Scientist: The target is RPB7, a subunit of eukaryotic RNA polymerase II: MFYHISLEHDILLHPRYFGPNLYDIVKQKLYTEVEGTCTGKYGFVIAVTNIDNIGAGLIQPGQGFVVYPVKYKAIVFRPFKGEVVDAVVTQVNKVGMFAEIGPLSCFISHHSIPADMEHCPNVQPACYKSKDEDVVIAVDDVIRCKIVGTRVDASGIFAIGTLMDDYLGLISN

The starting design is a 63-residue minibinder: DREAIKRMFRELDKDGQVEVLDQMAEIIYDFFEEGGDDDDADEEALEIIIEMFKLFEELFEEL

Modelled complex:
């Protein structure tokens, strides 16, 4: 789910930024350009933890800027199929529920909710409730779900999940 | 187009809206359970499923 990995990113810098503070300027641009972005292979970049190397500036003929290849380490959020994760419920209706796992939107079909839980639309907030009424899942509750499928791309991260296992479902009120 | 599909969805009664969303969910679950999100999967089919999921989320919110 969360991984500490080595990444590379090119920083474009205009000559007006050259000077004794070059390192700090490249560092600030790196944070601004990579933190909070999705990379399709590595997931969502949460935080840069280390700048390993700022390469030699590469002059771009006719462009008026210099390219600095930067090697860095970051913590990334990358969900994988079969992972068990904790998510906050955001929407509940008869079709199922949506929950968020950090930047991830996860859908759980009512077919993937244990059969003893029923949708209760007339209660505020709307919920899924077990037959013995011991377990209630509603908006803002935290659930533990297993990822059935997921996709990470430039537009975001989404998943589908299930609560159909012994250690899944509501984990706190 | 996307707006035309939304207009058609809003013309359905609640039972019809639930049925449409259930069918969309089934297609999405079947796709991923058949390994459609694997590294060697068809990228074009995956893009179609991603767009369907985005539309599904919007319609789900309207229910």

How does it sit?

Colleague: Its second and third helices lie against the target's strands and neighboring loops. Binder Phe53, Phe56 and Phe60 gather around target Phe98 and Phe107, while Tyr29 and Phe32 rest on target Ile160. All structures and binding effects here are computed, not measured in a laboratory. Residues numbered above 63 always belong to the target.

Scientist: What does the first step, L21E/D37E/E43S/L63N, do?

Colleague: Predicted binding is much weaker, with no reliable placement of the binder. In the baseline, the best design so far, Leu21 touches Val95, Leu63 touches Asn93, and Asp37 and Glu43 form salt bridges with Lys81 and Arg151. No single substitution can be blamed.

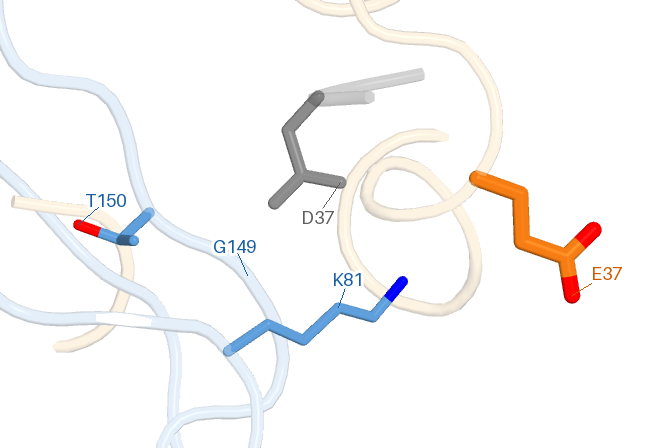
D37E overlaid on the earlier pose near Lys81 and Thr150, with the old side chain gray, the new orange and target residues blue. Here and below, any dashes link polar atoms that lie close in one sampled model; the discussion ignores those that don't recur across predictions.

Scientist: And L21Q/D22E, in helix 2?

Colleague: Predicted binding is far weaker. Position 21 still touches Val95 and position 22 still hydrogen-bonds to His110, but Glu43 loses its salt bridge. Polar glutamine may suit Val95 poorly, though the contacts hardly explain so large a drop.

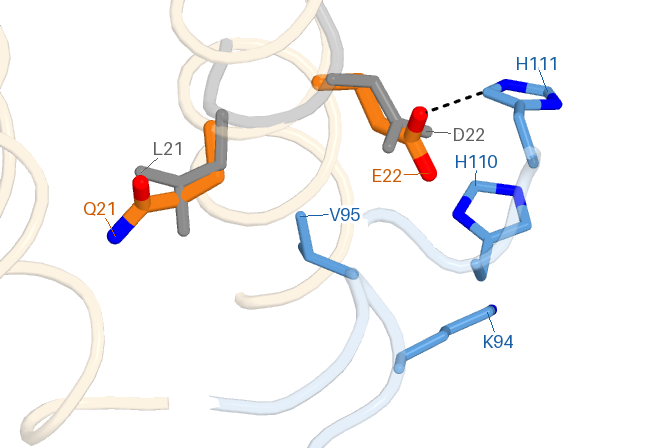
L21Q and D22E near Lys94, Val95 and His110.

Scientist: What about D37W/E43W?

Colleague: This greatly weakens predicted binding. The tryptophans lean on Thr150 and Arg151, but cannot replace the acids' salt bridges. Hydrogen bonds from Tyr29 to the Phe107 backbone and from Phe32's backbone to Lys81 also disappear.

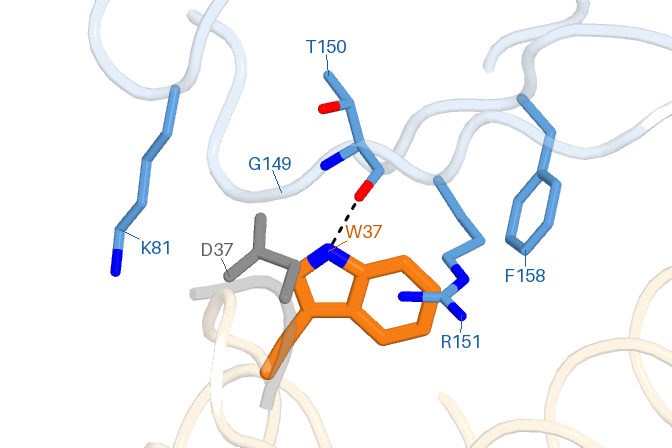
D37W near Lys81, Thr150 and Arg151.

Scientist: How does F32R/I50M/F56V/E57D fare?

Colleague: Predicted binding is much weaker, and the pose is uncertain. Phe32 lay on Gly149 and Ile160, Ile50 on Phe158, and Phe56 and Glu57 on Phe98. Putting a charge on that nonpolar surface while shrinking other side chains plausibly spoils the fit.

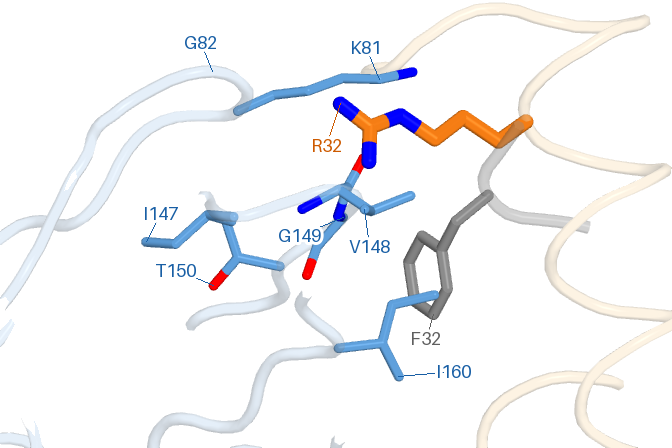
F32R overlaid on the earlier pose near Gly149, Thr150 and Ile160.

Scientist: And A25Y/F32L/I50F/F60I?

Colleague: Again predicted binding is far weaker, without a dependable pose. The substitutions add bulk beside Phe107 and Phe158, and remove rings at Ile160 and the Gln91–Phe98 stretch. Shape probably matters as well as hydrophobicity.

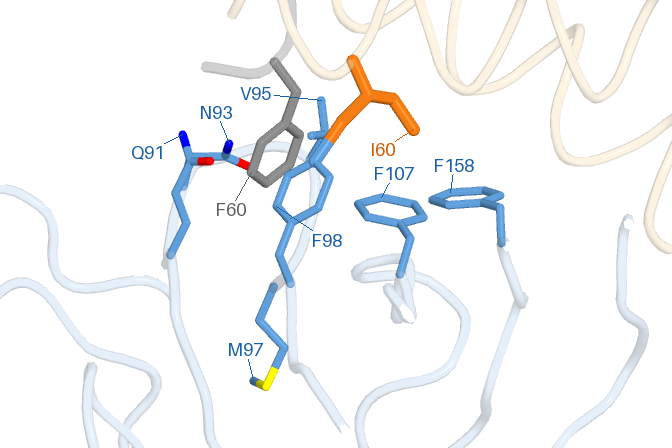
F60I near Gln91, Asn93, Phe98 and Phe107.

Scientist: What does A25W do alone?

Colleague: It makes predicted binding much weaker, leaving no trustworthy pose. Ala25 in helix 2 sits directly against Phe107, so there is probably no room for a large ring.

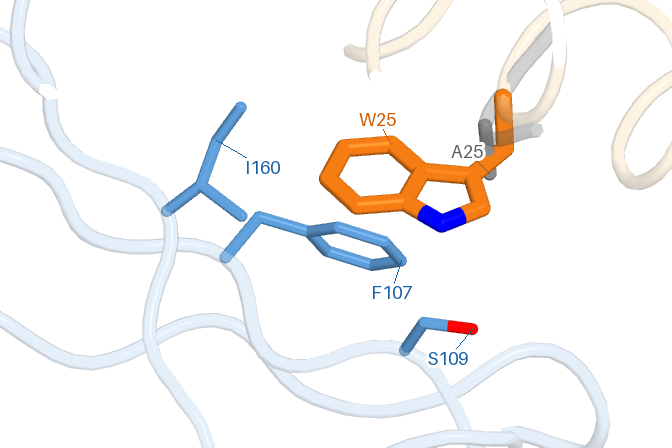
A25W near Phe107, Ser109 and Ile160.

Scientist: And Y29F, a turn further along?

Colleague: Predicted binding is weaker. Tyrosine hydrogen-bonds to the backbone at Phe107, Ser109 and Gly161, whereas phenylalanine, lacking the hydroxyl, keeps only the Ile160 contact. That hydroxyl seems to anchor the ring in this setting.

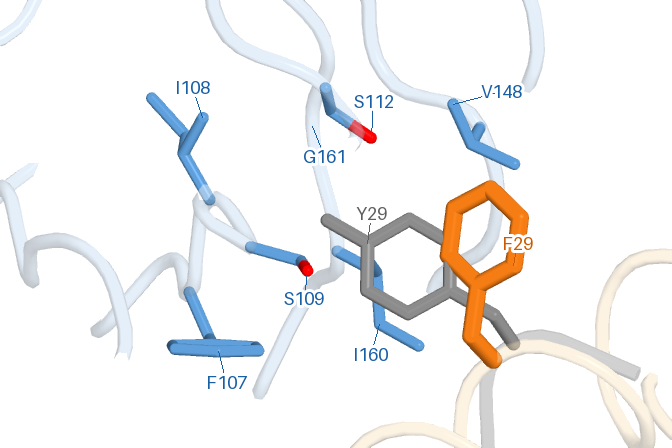
Y29F near Phe107, Ser109, Ile160 and Gly161.

Scientist: What about I50V/F56L, in helix 3?

Colleague: Predicted binding is essentially unchanged. Valine keeps Arg151 and Phe158 and adds Asp153. Leucine gives up Val95 and Phe98 but holds Phe107, so these smaller hydrophobic residues appear adequate. The baseline stays.

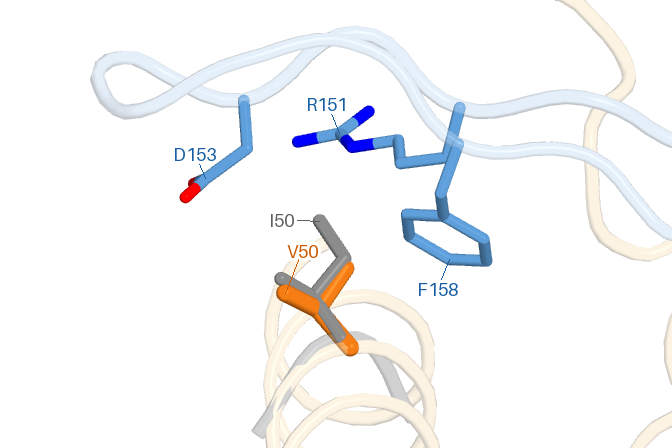
I50V near Arg151, Asp153 and Phe158.

Scientist: And the charge reversal E57K?

Colleague: Predicted binding is stronger, and this becomes the baseline. Like glutamate, lysine lies against Phe98 and hydrogen-bonds to Ser105, but it adds a salt bridge with Glu100. Offering that target acid an opposite charge is the likely benefit.

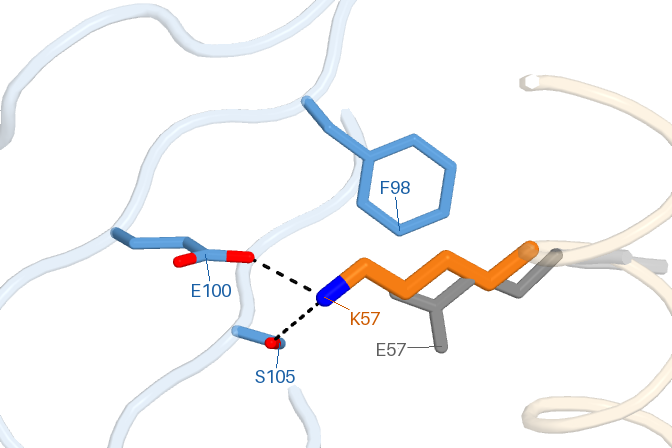
E57K near Phe98, Glu100 and Ser105.

Scientist: What does G35Y do at the end of helix 2?

Colleague: It leaves predicted binding about level and is not kept. Glycine had no lasting contact, and tyrosine only grazes Arg151. Nearby binder residues gain hydrogen bonds to Lys81 and Arg151, with no evident payoff.

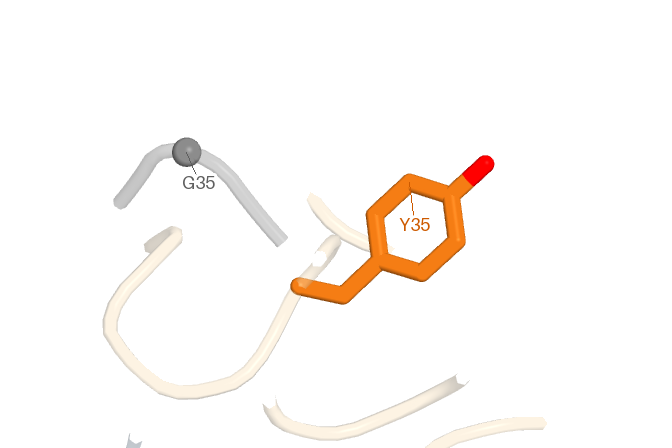
G35Y, with the old binder overlaid on the new pose and no target residue close enough to draw.

Scientist: And F56H/F60V?

Colleague: Predicted binding is far weaker, with no settled pose. Both phenylalanines covered Val95, Phe98 and Phe107. Polar histidine and short valine probably leave that patch poorly covered.

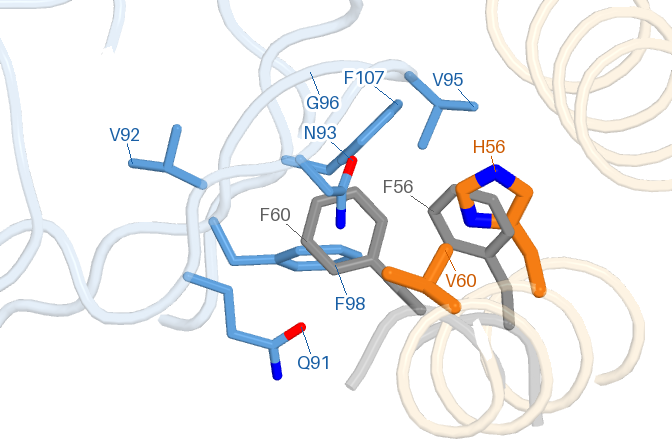
F56H and F60V near Val95, Phe98 and Phe107.

Scientist: What about F32D/F56I/K57L/E61H?

Colleague: Much weaker predicted binding results, and the placement is unreliable. Leucine cannot keep Lys57's salt bridge, and aspartate puts a charge where Phe32 met Phe158, Ala159 and Ile160. Either could hurt, as could the changes facing Phe107 and Gln91.

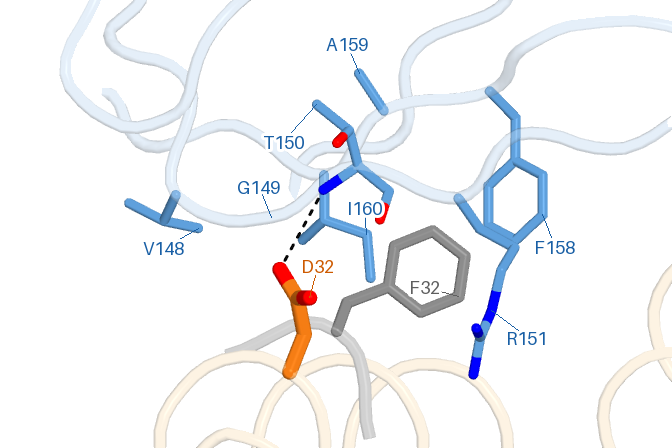
F32D near Gly149, Phe158 and Ile160.

Scientist: And Y29S/F53W?

Colleague: Predicted binding holds about steady, so the baseline stands. Serine loses tyrosine's hydrogen bonds and only brushes Ile160. Tryptophan in helix 3 keeps Phe98, Phe107 and Phe158 while reaching Ser105 and Cys106. The larger ring may compensate, but neither substitution appears alone.

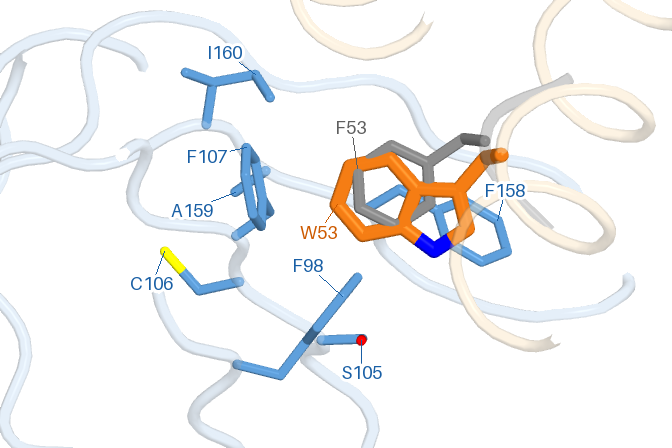
F53W near Phe98, Ser105, Cys106, Phe107 and Phe158.

Scientist: How about Y29R/F31L/F53K/E61L?

Colleague: Predicted binding is much weaker, and no convincing pose emerges. Lysine puts a charge where Phe53 sat among target phenylalanines, and arginine replaces Tyr29's ring. Those are plausible causes, though the leucines cannot be cleared here.

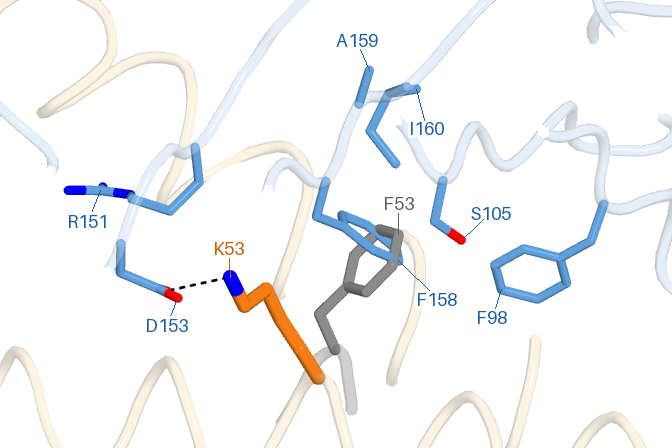
F53K near Phe98, Phe158 and Ile160.

Scientist: And F31L/I50L?

Colleague: There is no real change in predicted binding, and neither is kept. Position 31 bonds to Arg151 through its backbone, which leucine preserves. Leu50 touches Arg151, Asp153 and Phe158, just as isoleucine does.

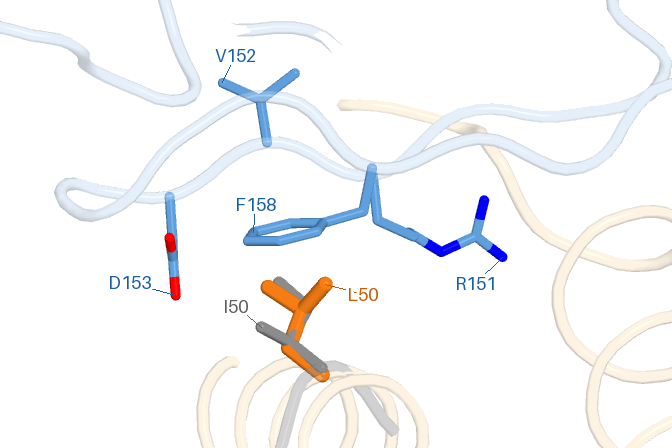
I50L near Arg151, Asp153 and Phe158.

Scientist: What does D37N do in the loop?

Colleague: Predicted binding stays much the same, as does the baseline. Asp37 by now only skims Lys81 and Thr150. Asparagine rests on Lys81 and bonds to the Val148 and Thr150 backbone, while some packing elsewhere is lost. The charge seems dispensable here.

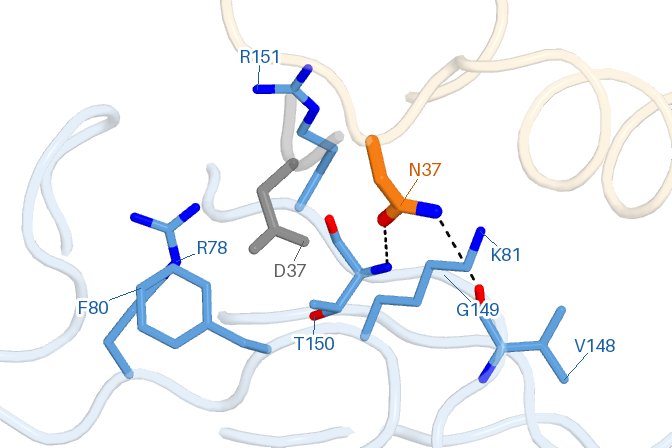
D37N near Lys81, Val148 and Thr150.

Scientist: And D38Q/F60W?

Colleague: The pair makes predicted binding weaker. Glutamine loses Asp38's salt bridge with Arg78 and its Arg151 contact. Tryptophan keeps Phe60's neighbors but trades a backbone hydrogen bond to Asn93 for a bond to Gln91, and Lys57 leaves Phe98. The larger ring may disturb nearby packing.

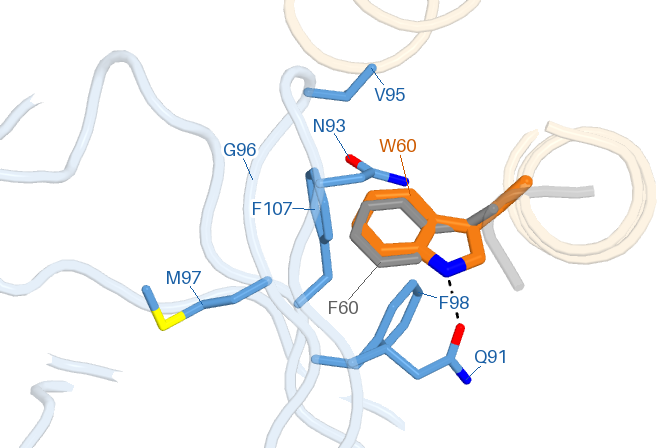
F60W near Gln91, Asn93, Phe98 and Phe107.

Scientist: What about D22E/I28L/D38G/D42P?

Colleague: Predicted binding is stronger, and all four enter the baseline. Glu22 keeps the His110 bond, Leu28 still grazes Ile160, and Pro42, like the aspartate before it, has no stable target contact. Gly38 gives up the Arg78 salt bridge, yet Gly36 gains backbone hydrogen bonds with Thr150 and Arg151, and Asp37 bonds to Lys81's backbone. Glycine and proline may let the loop settle closer, though the credit cannot be divided.

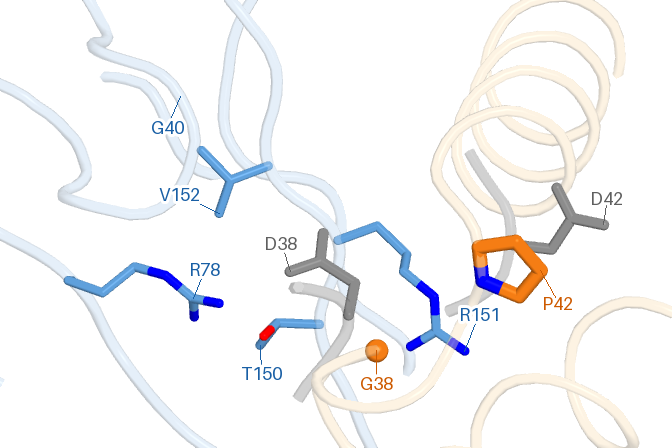
D38G and D42P near Arg78, Thr150 and Arg151.

Scientist: And G35Y/L46N?

Colleague: This gives stronger predicted binding, and both are kept. Leu46 in helix 3 hardly reached Arg151, whereas asparagine lies against it and hydrogen-bonds to it. Phe31 swaps its backbone bond to Arg151 for packing. Tyr35 still only grazes that arginine and was neutral in an earlier baseline, so Asn46 is the likelier contributor.

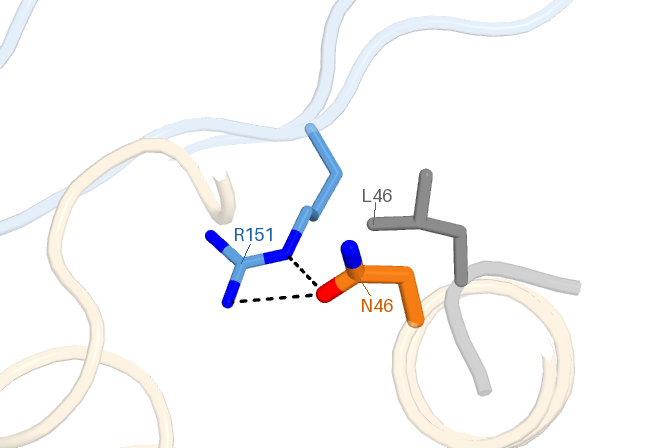
L46N beside Arg151.

Scientist: Which design is best overall?

Colleague: That last one, with D22E/I28L/G35Y/D38G/D42P/L46N/E57K. Its predicted binding is far stronger than the start's, and its interface is modelled with confidence: DREAIKRMFRELDKDGQVEVLEQMAEILYDFFEEYGDGDDAPEEANEIIIEMFKLFKELFEEL

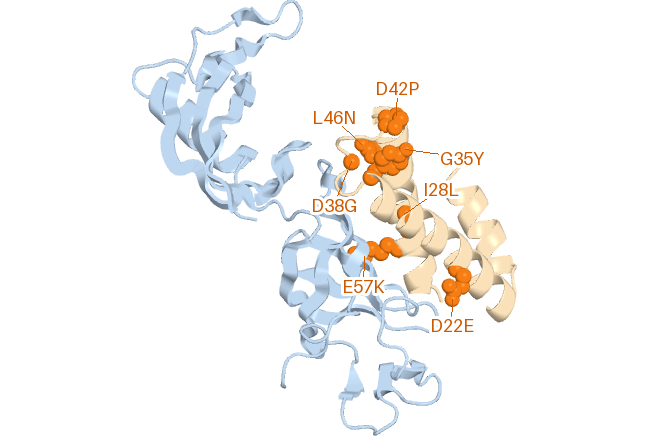
The final complex, with the target pale blue, the binder pale orange and side chains that differ from the start as orange spheres.

Scientist: So what does this target want from a binder?

Colleague: The predictions favor aromatic side chains at binder positions 32, 53 and 60, covering target Phe98, Phe107, Phe158 and Ile160. They favor a small residue at 25, and tyrosine over phenylalanine at 29, although serine passes alongside Trp53. Position 50 accepts isoleucine, valine or leucine, and 56 phenylalanine or leucine.

Around that core, they favor lysine at 57 facing Glu100, probably asparagine at 46 facing Arg151, and a loop whose backbone bonds to Thr150 and Arg151. They disfavor bulk at 25 and, judging from combined substitutions, charges at 32 or 53, replacing Phe60, polar residues at 21, and tryptophans at 37 and 43.